The target is the DNA-binding protein H-NS from Roseobacteraceae, with the sequence: MAKVDLKSLSLAELKSLKLRVEKAIDRHDKKQKTQALAAIKAKAKELGFSLDELTGKATSEPKAAAKKPAKAAYRHPDDASKTWAGRGARPLWLKDALASGKTLEDFKV

The starting design is a 69-residue minibinder with the sequence: SLDEDVDEAIEILPEAIELTRRHGGPEAHRIAIDFAMLWVDATRLDEKRRGRPTPAGAEARAMLALLLQ

Predicted structure:
């Protein structure tokens, strides 16, 4: 990202900066996962396996039900009513948990 | 590089949080929390790449906890 003069930014400009940073982090995360998956697939092939064989996904595409956006992607383990769809603004319970050192994987449904 | 983009985010986010907090009010507070969340996210990606925790990651989590008080 190009350097930004933070001292003069309005609140609206800070909101725009936030979105830019969020997108950069998301792009990096996706690239990291793609690279990791490619490395895992290469190692599996070296050992004589496909990744699908090792993960139990030796069949067709994921089921549509697993991709329904209305379903909660994350849920608090102690309170089933505390859920998050995996997109949009993060709820306070999740922000608190992340501040305490927990990760999203801890709550994944 | 993507590593450079995350490193830049880690570098600027503490200042962005401070500037946002100086604006005051509930909207600024909410945006500062969002920035702290992004800081936590960025440092976690960096920690995954390095294979170890970092001081920046601890700072980001502490800042988020402070803002949520």

The site lies mainly in the target's helical N-terminal region, where the hydrophobic L6, L11, L14, L17, V21 and I25 sit among polar residues such as K15, K18, H28 and K31. The starting binder lays helices 1 and 2 along this surface, while helices 2 and 3 also reach target R90, K95, A99 and T103. All structures and binding effects described here are computed estimates that experiments would need to confirm. Each mutant is built on and compared with the working design, the best sequence up to that point.

The variant carrying L to R at position 2, M to F at position 37 and L to F at position 38 is predicted to lose much of its affinity. In the starting binder, L2 rests on target H28 and K31, M37 on target R90 and K95, and L38 among target K18, V21, E22 and I25. The mutant cannot be placed reliably on the target. A rigid ring may crowd the space that L38 fills, but the three effects cannot be separated.

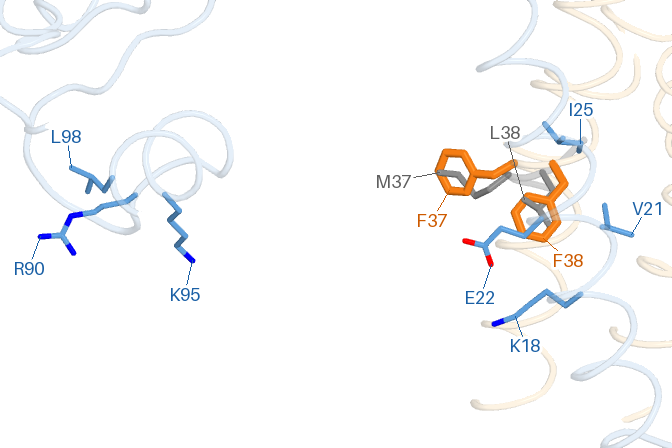
Binder L to F at position 38 and M to F at position 37 are shown with old side chains in gray, new ones in orange, and target residues including V21, I25, R90 and K95 in blue. Throughout, dashed lines are the polar contacts of just the one model drawn; the text counts only contacts that most of the models share.

As a result of V to N at position 6, E to F at position 15 and A to Y at position 42, predicted affinity decreases. The original residues touch target H28, L6 and I25, respectively. The modelled complex is too uncertain to show what their replacements do, so the cause remains open.

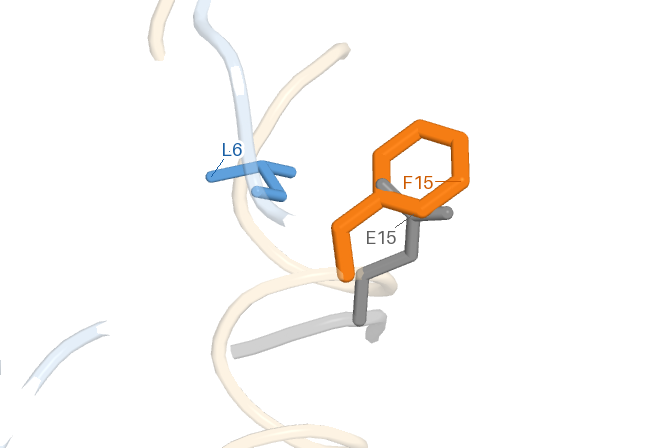
Binder E to F at position 15 is shown beside target L6.

Scoring of L to Q at position 19 places the mutant above the working design in predicted binding. This helix 1 leucine lies against target L6, K7 and L14, and glutamine retains L6 and K7. Elsewhere, binder I12 gains contact with target L17, while binder E27 loses its salt bridge to target K15. Helix 1 may settle differently, although the contacts do not clearly explain the gain. Q19 is carried forward.

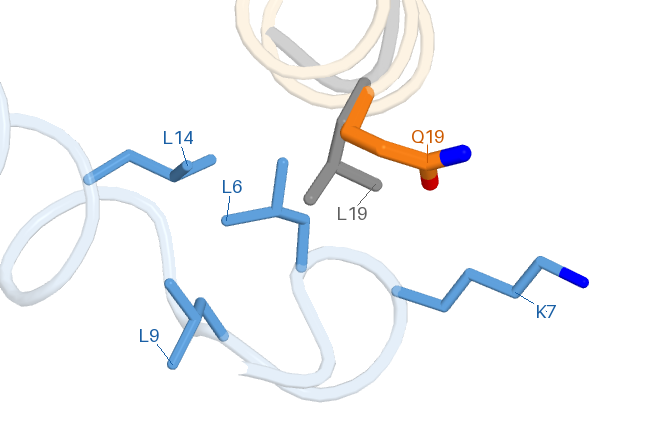
Binder L to Q at position 19 is shown with target L6, K7, L9 and L14.

With F to D at position 35 in place, predicted binding falls. The phenylalanine, on helix 2, covers target L14, L17 and K18, whereas aspartate reaches only K18. Binder A42 and L45 also lose contact with target I25 and D29. A short, charged side chain is probably a poor partner for the leucines, and new contacts from binder D5 and I12 apparently do not compensate.

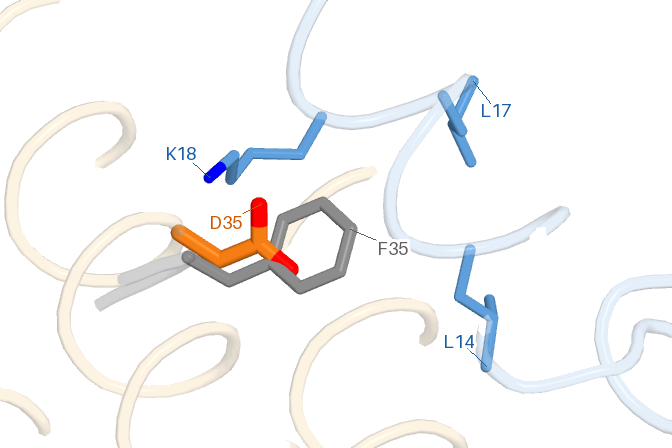
Binder F to D at position 35 is shown with target L14, L17 and K18.

The variant with F to W at position 35, A to Y at position 42 and L to S at position 45 keeps about the same predicted affinity. Tryptophan stays on target L17 and K18 and exchanges L14 for V21, tyrosine remains against target I25, and serine gives up the contact with target D29. Binder I10 now meets target I25, while binder D34 loses its salt bridge to target K18. Gains and losses may cancel, and the substitutions are not retained.

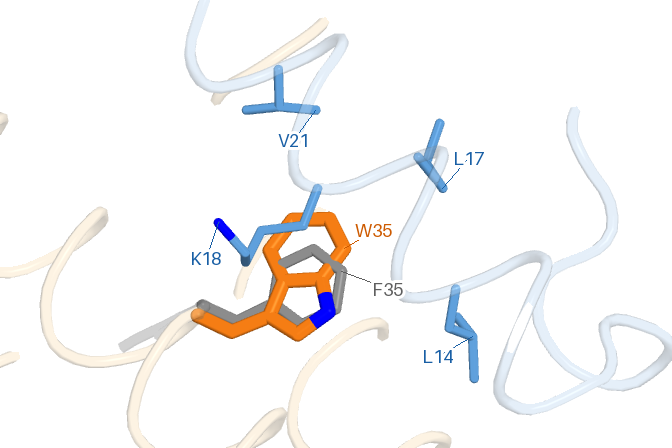
Binder F to W at position 35 is shown with target L14, L17, K18 and V21.

After substitution of L to D at position 2, predicted affinity holds. In the working design, this leucine at the start of helix 1 lies along target R27, H28 and K31. Aspartate replaces that packing with a salt bridge to K31, which suggests that this basic patch accepts either kind of interaction. The working design keeps L2.

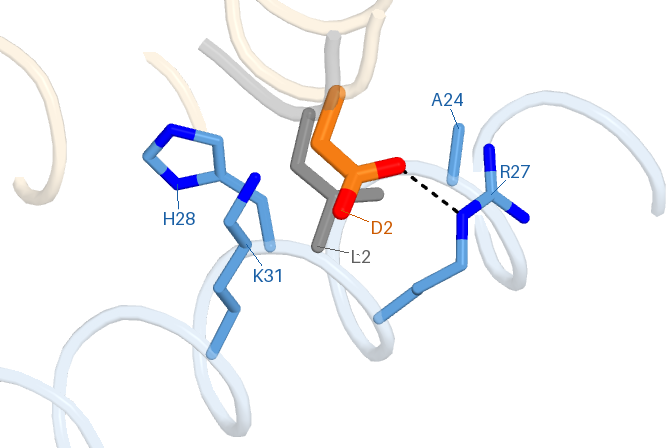
Binder L to D at position 2 is shown with target A24, R27, H28 and K31.

Scoring of L to H at position 2, H to M at position 23 and R to Y at position 49 puts predicted binding below that of the working design. Binder H2 makes no lasting contact, and Y49, like the arginine, only grazes target Q32. At position 23, methionine still meets target S10 and L11 and adds L14, but it cannot reproduce the histidine's hydrogen bond to the backbone of target L9. Binder A28 also leaves target L11. The missing hydrogen bond is one plausible cost, though it is not tested alone.

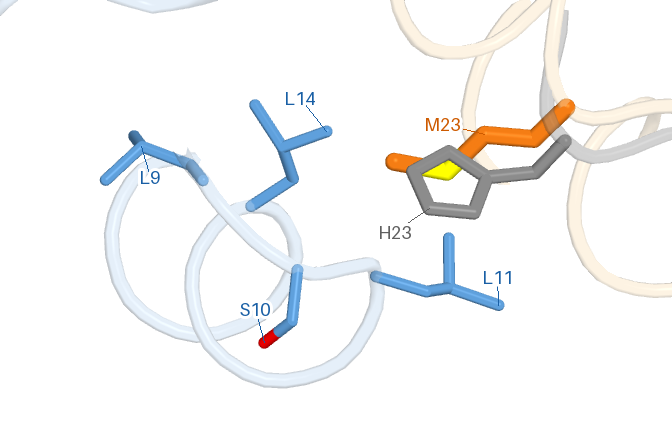
Binder H to M at position 23 is shown with target L9, S10, L11 and L14, with the old binder laid onto the new pose.

With D to N at position 3, E to A at position 27 and L to P at position 45 in place, modelled binding falls. Asparagine preserves the hydrogen bond to target H28, but alanine loses target L11 and proline loses target D29. Proline lacks a backbone amide hydrogen and may also disturb helix 2.

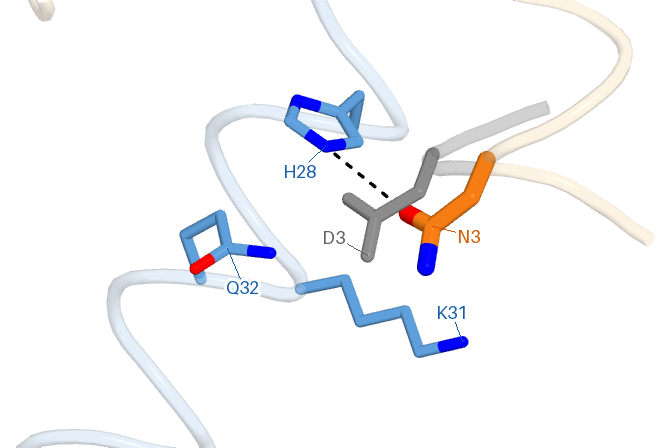
Binder D to N at position 3 is shown with target H28, K31 and Q32.

The variant combining D to S at position 34, A to M at position 42 and R to I at position 49, all on helix 2, is predicted to lose affinity. Serine still touches target K18 but cannot form the aspartate's salt bridge. Methionine stays on target I25, and isoleucine loses a marginal contact with target Q32. Any of the three could contribute.

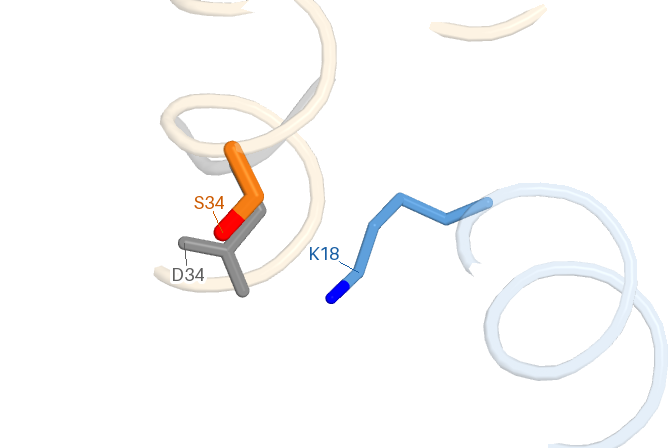
Binder D to S at position 34 is shown beside target K18.

As a result of S to A at position 1, I to E at position 12 and D to Q at position 34, computed affinity decreases sharply. Position 1 has no stable contact in either form. Binder I12 sits against target L17, whereas glutamate only brushes target K3 and L6, and Q34 touches target K18 without a charge pair. Losing hydrophobic packing and a salt bridge together may account for the size of the drop.

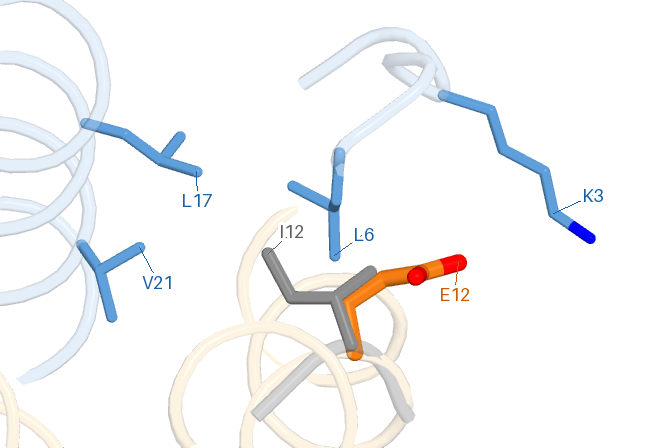
Binder I to E at position 12 is shown with target K3, L6, L17 and V21.

Scoring of D to Q at position 3, D to W at position 34 and A to W at position 42 places the mutant far below the working design in predicted binding. The replaced residues supply a hydrogen bond to target H28, a salt bridge to target K18 and packing against target I25. No dependable binding arrangement emerges for the mutant, possibly because one or both tryptophans are too large to fit.

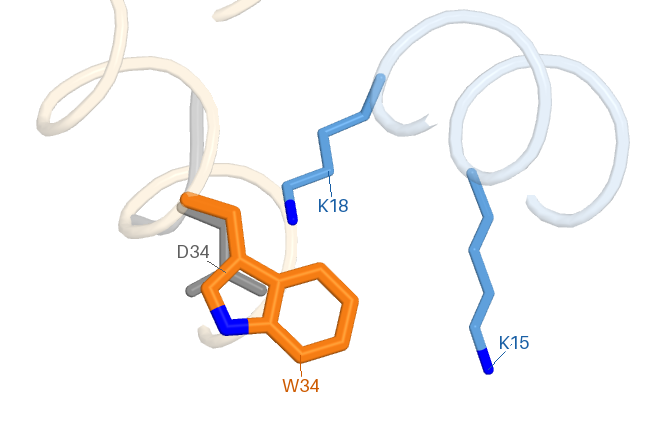
Binder D to W at position 34 is shown with target K15 and K18.

With E to L at position 15, Q to F at position 19 and L to K at position 38 in place, predicted binding falls steeply. In the working design, E15 touches target L6, Q19 meets target L6 and K7, and L38 sits among target K18, V21, E22 and I25. The mutant's position on the target is too uncertain to assign new contacts. A charged lysine may be a poor match for the hydrophobic V21 and I25, but the other two substitutions could also contribute.

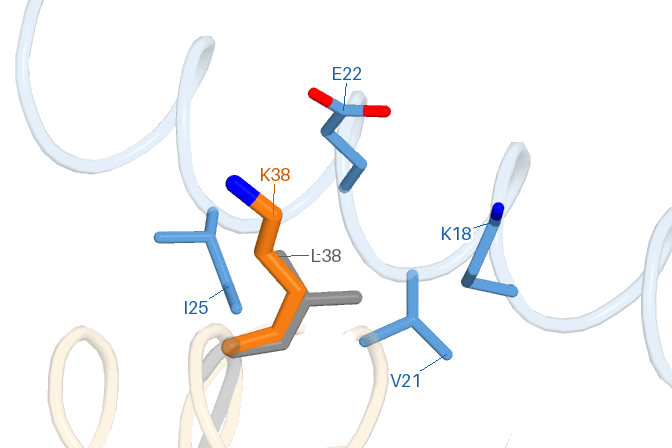
Binder L to K at position 38 is shown with target K18, V21, E22 and I25, with the mutant laid onto the earlier design's pose.

The variant with only D to W at position 34 shows a large loss of predicted affinity. The complex is again poorly defined, so this substitution could be enough to explain the result for the earlier triple mutant containing W34. Losing the aspartate's salt bridge to target K18 is unlikely to be the whole reason, since the mutant containing W35 loses it and stays level. The bulk of the indole ring beside the lysine probably matters too.

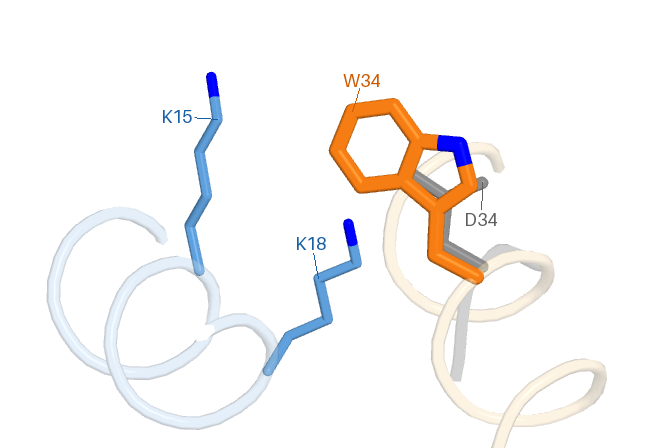
The single binder substitution D to W at position 34 is shown with target K15 and K18.

As a result of V to L at position 6, Q to V at position 19 and K to R at position 48, predicted affinity increases greatly. Binder L6 keeps the contact with target H28, and R48 comes just within reach of target D29 and Q32. Valine holds target L6 and K7 and restores contact with L14, although the original leucine touches L14 too and ranks below glutamine. Salt bridges form from binder D3, E15 and E27 to target K31, K7 and K15, respectively, while binder L38 leaves target V21. This suggests better seating along the whole site, which cannot be credited to any one substitution. All three are carried forward.

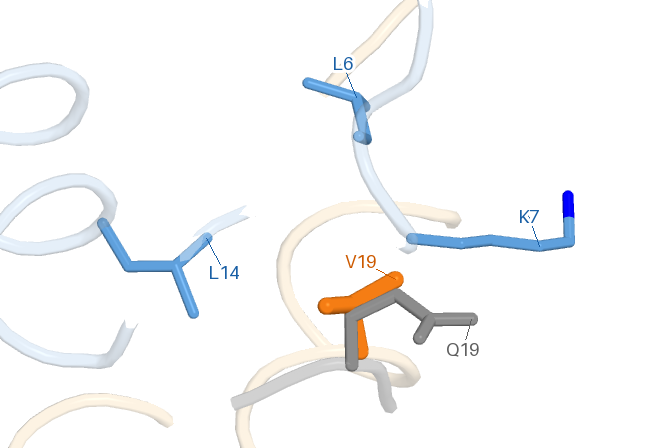
Binder Q to V at position 19 is shown with target L6, K7 and L14.

Scoring of L to V at position 45 puts expected affinity below that of the new working design. In that design, this helix 2 leucine contacts target I25, H28, D29 and Q32. Valine keeps H28, D29 and a backbone hydrogen bond to Q32, but no longer packs against I25 or Q32, and binder D3 loses its salt bridge. The shorter side chain seems to fill this space less well, despite new contacts from binder L38 and R48.

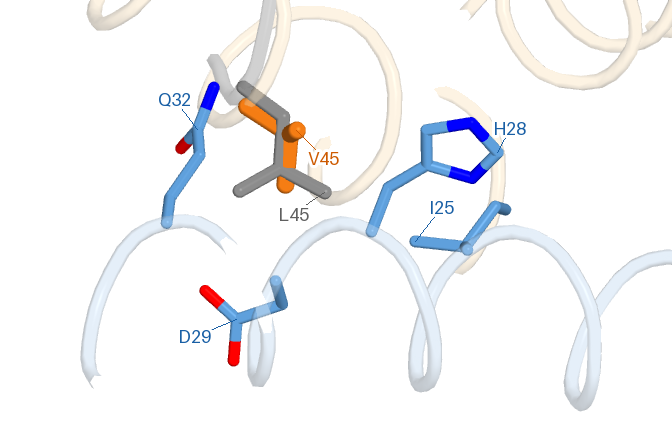
Binder L to V at position 45 is shown with target I25, H28, D29 and Q32.

With D to E at position 3 in place, predicted binding falls. Aspartate forms a hydrogen bond to target H28 and a salt bridge to target K31, and glutamate trades both for a backbone hydrogen bond with target R27. Because the charge is unchanged, the extra methylene probably puts the carboxylate out of position.

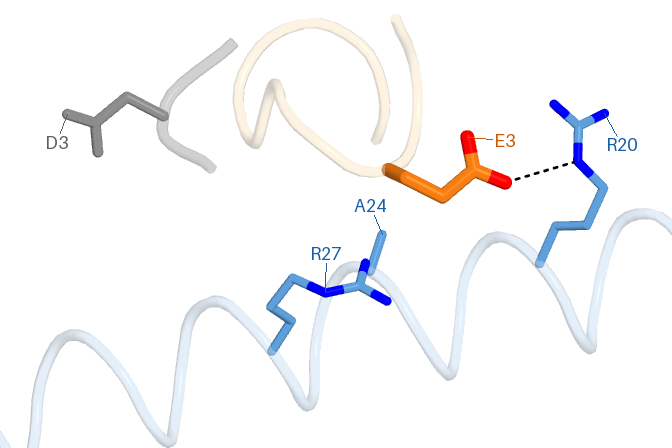
Binder D to E at position 3 is shown with target R20, A24 and R27, with the old binder laid onto the new pose.

The variant with D to E at position 5 keeps about the same modelled affinity. The aspartate, on helix 1, only skims target A24, whereas the longer glutamate forms a salt bridge with target R27. The bridge between binder E15 and target K7 is lost, which may offset the gain. The working design keeps D5.

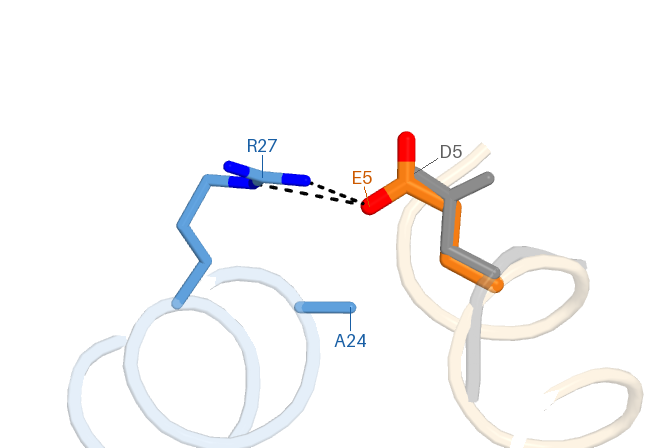
Binder D to E at position 5 is shown with target A24 and R27.

As a result of D to I at position 5, A to L at position 16 and L to R at position 38, predicted affinity decreases a great deal. Isoleucine remains marginal at target A24, while leucine makes fuller contact than alanine with target L6 and L17. Arginine pairs with target E22 but gives up the packing on target I25. Binder I12 also loses target L17, and binder E15 its bridge to target K7. The new interactions may displace more useful ones, though no single cause is isolated.

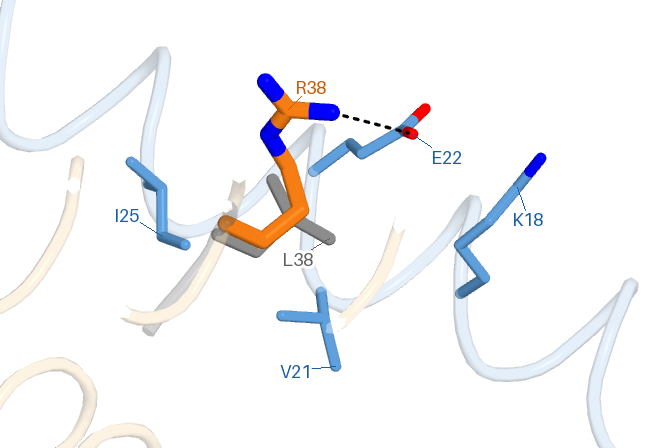
Binder L to R at position 38 is shown with target K18, V21, E22 and I25.

The best design overall differs from the start by V to L at position 6, L to V at position 19 and K to R at position 48. It is predicted to bind far better than the start, and its interface is modelled with confidence.

Its sequence is: SLDEDLDEAIEILPEAIEVTRRHGGPEAHRIAIDFAMLWVDATRLDERRRGRPTPAGAEARAMLALLLQ

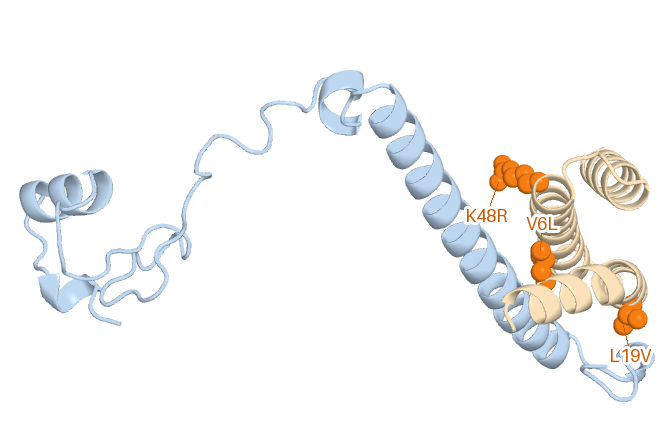
The whole final complex is shown with the target in pale blue, the binder in pale orange and the side chains that differ from the start as orange spheres.

The predictions favor a binder that lays hydrophobic side chains along the target's N-terminal helical region. Binder I12, L13, V19 and A28 cover target L17, V21, L14 and L11, F35 meets target L14 and K18, and L38, A42 and L45 gather around target I25. Position 35 prefers an aromatic ring to aspartate, and position 45 prefers leucine to valine in the best design. Binder L6, V19 and R48 are favored as a set. Around this core, the favored design pairs binder D3, E15, E27 and D34 with target K31, K7, K15 and K18, and H23 forms a hydrogen bond to the target backbone. Positions 2 and 5 are more tolerant, accepting aspartate and glutamate, respectively.

The predictions argue against lengthening the acid at binder position 3, placing tryptophan at 34 or introducing an acid at 35. Less certainly, because the evidence comes from combined substitutions, they disfavor a charge at 12, a basic or aromatic residue at 38, proline at 45 and loss of the hydrogen bond at 23.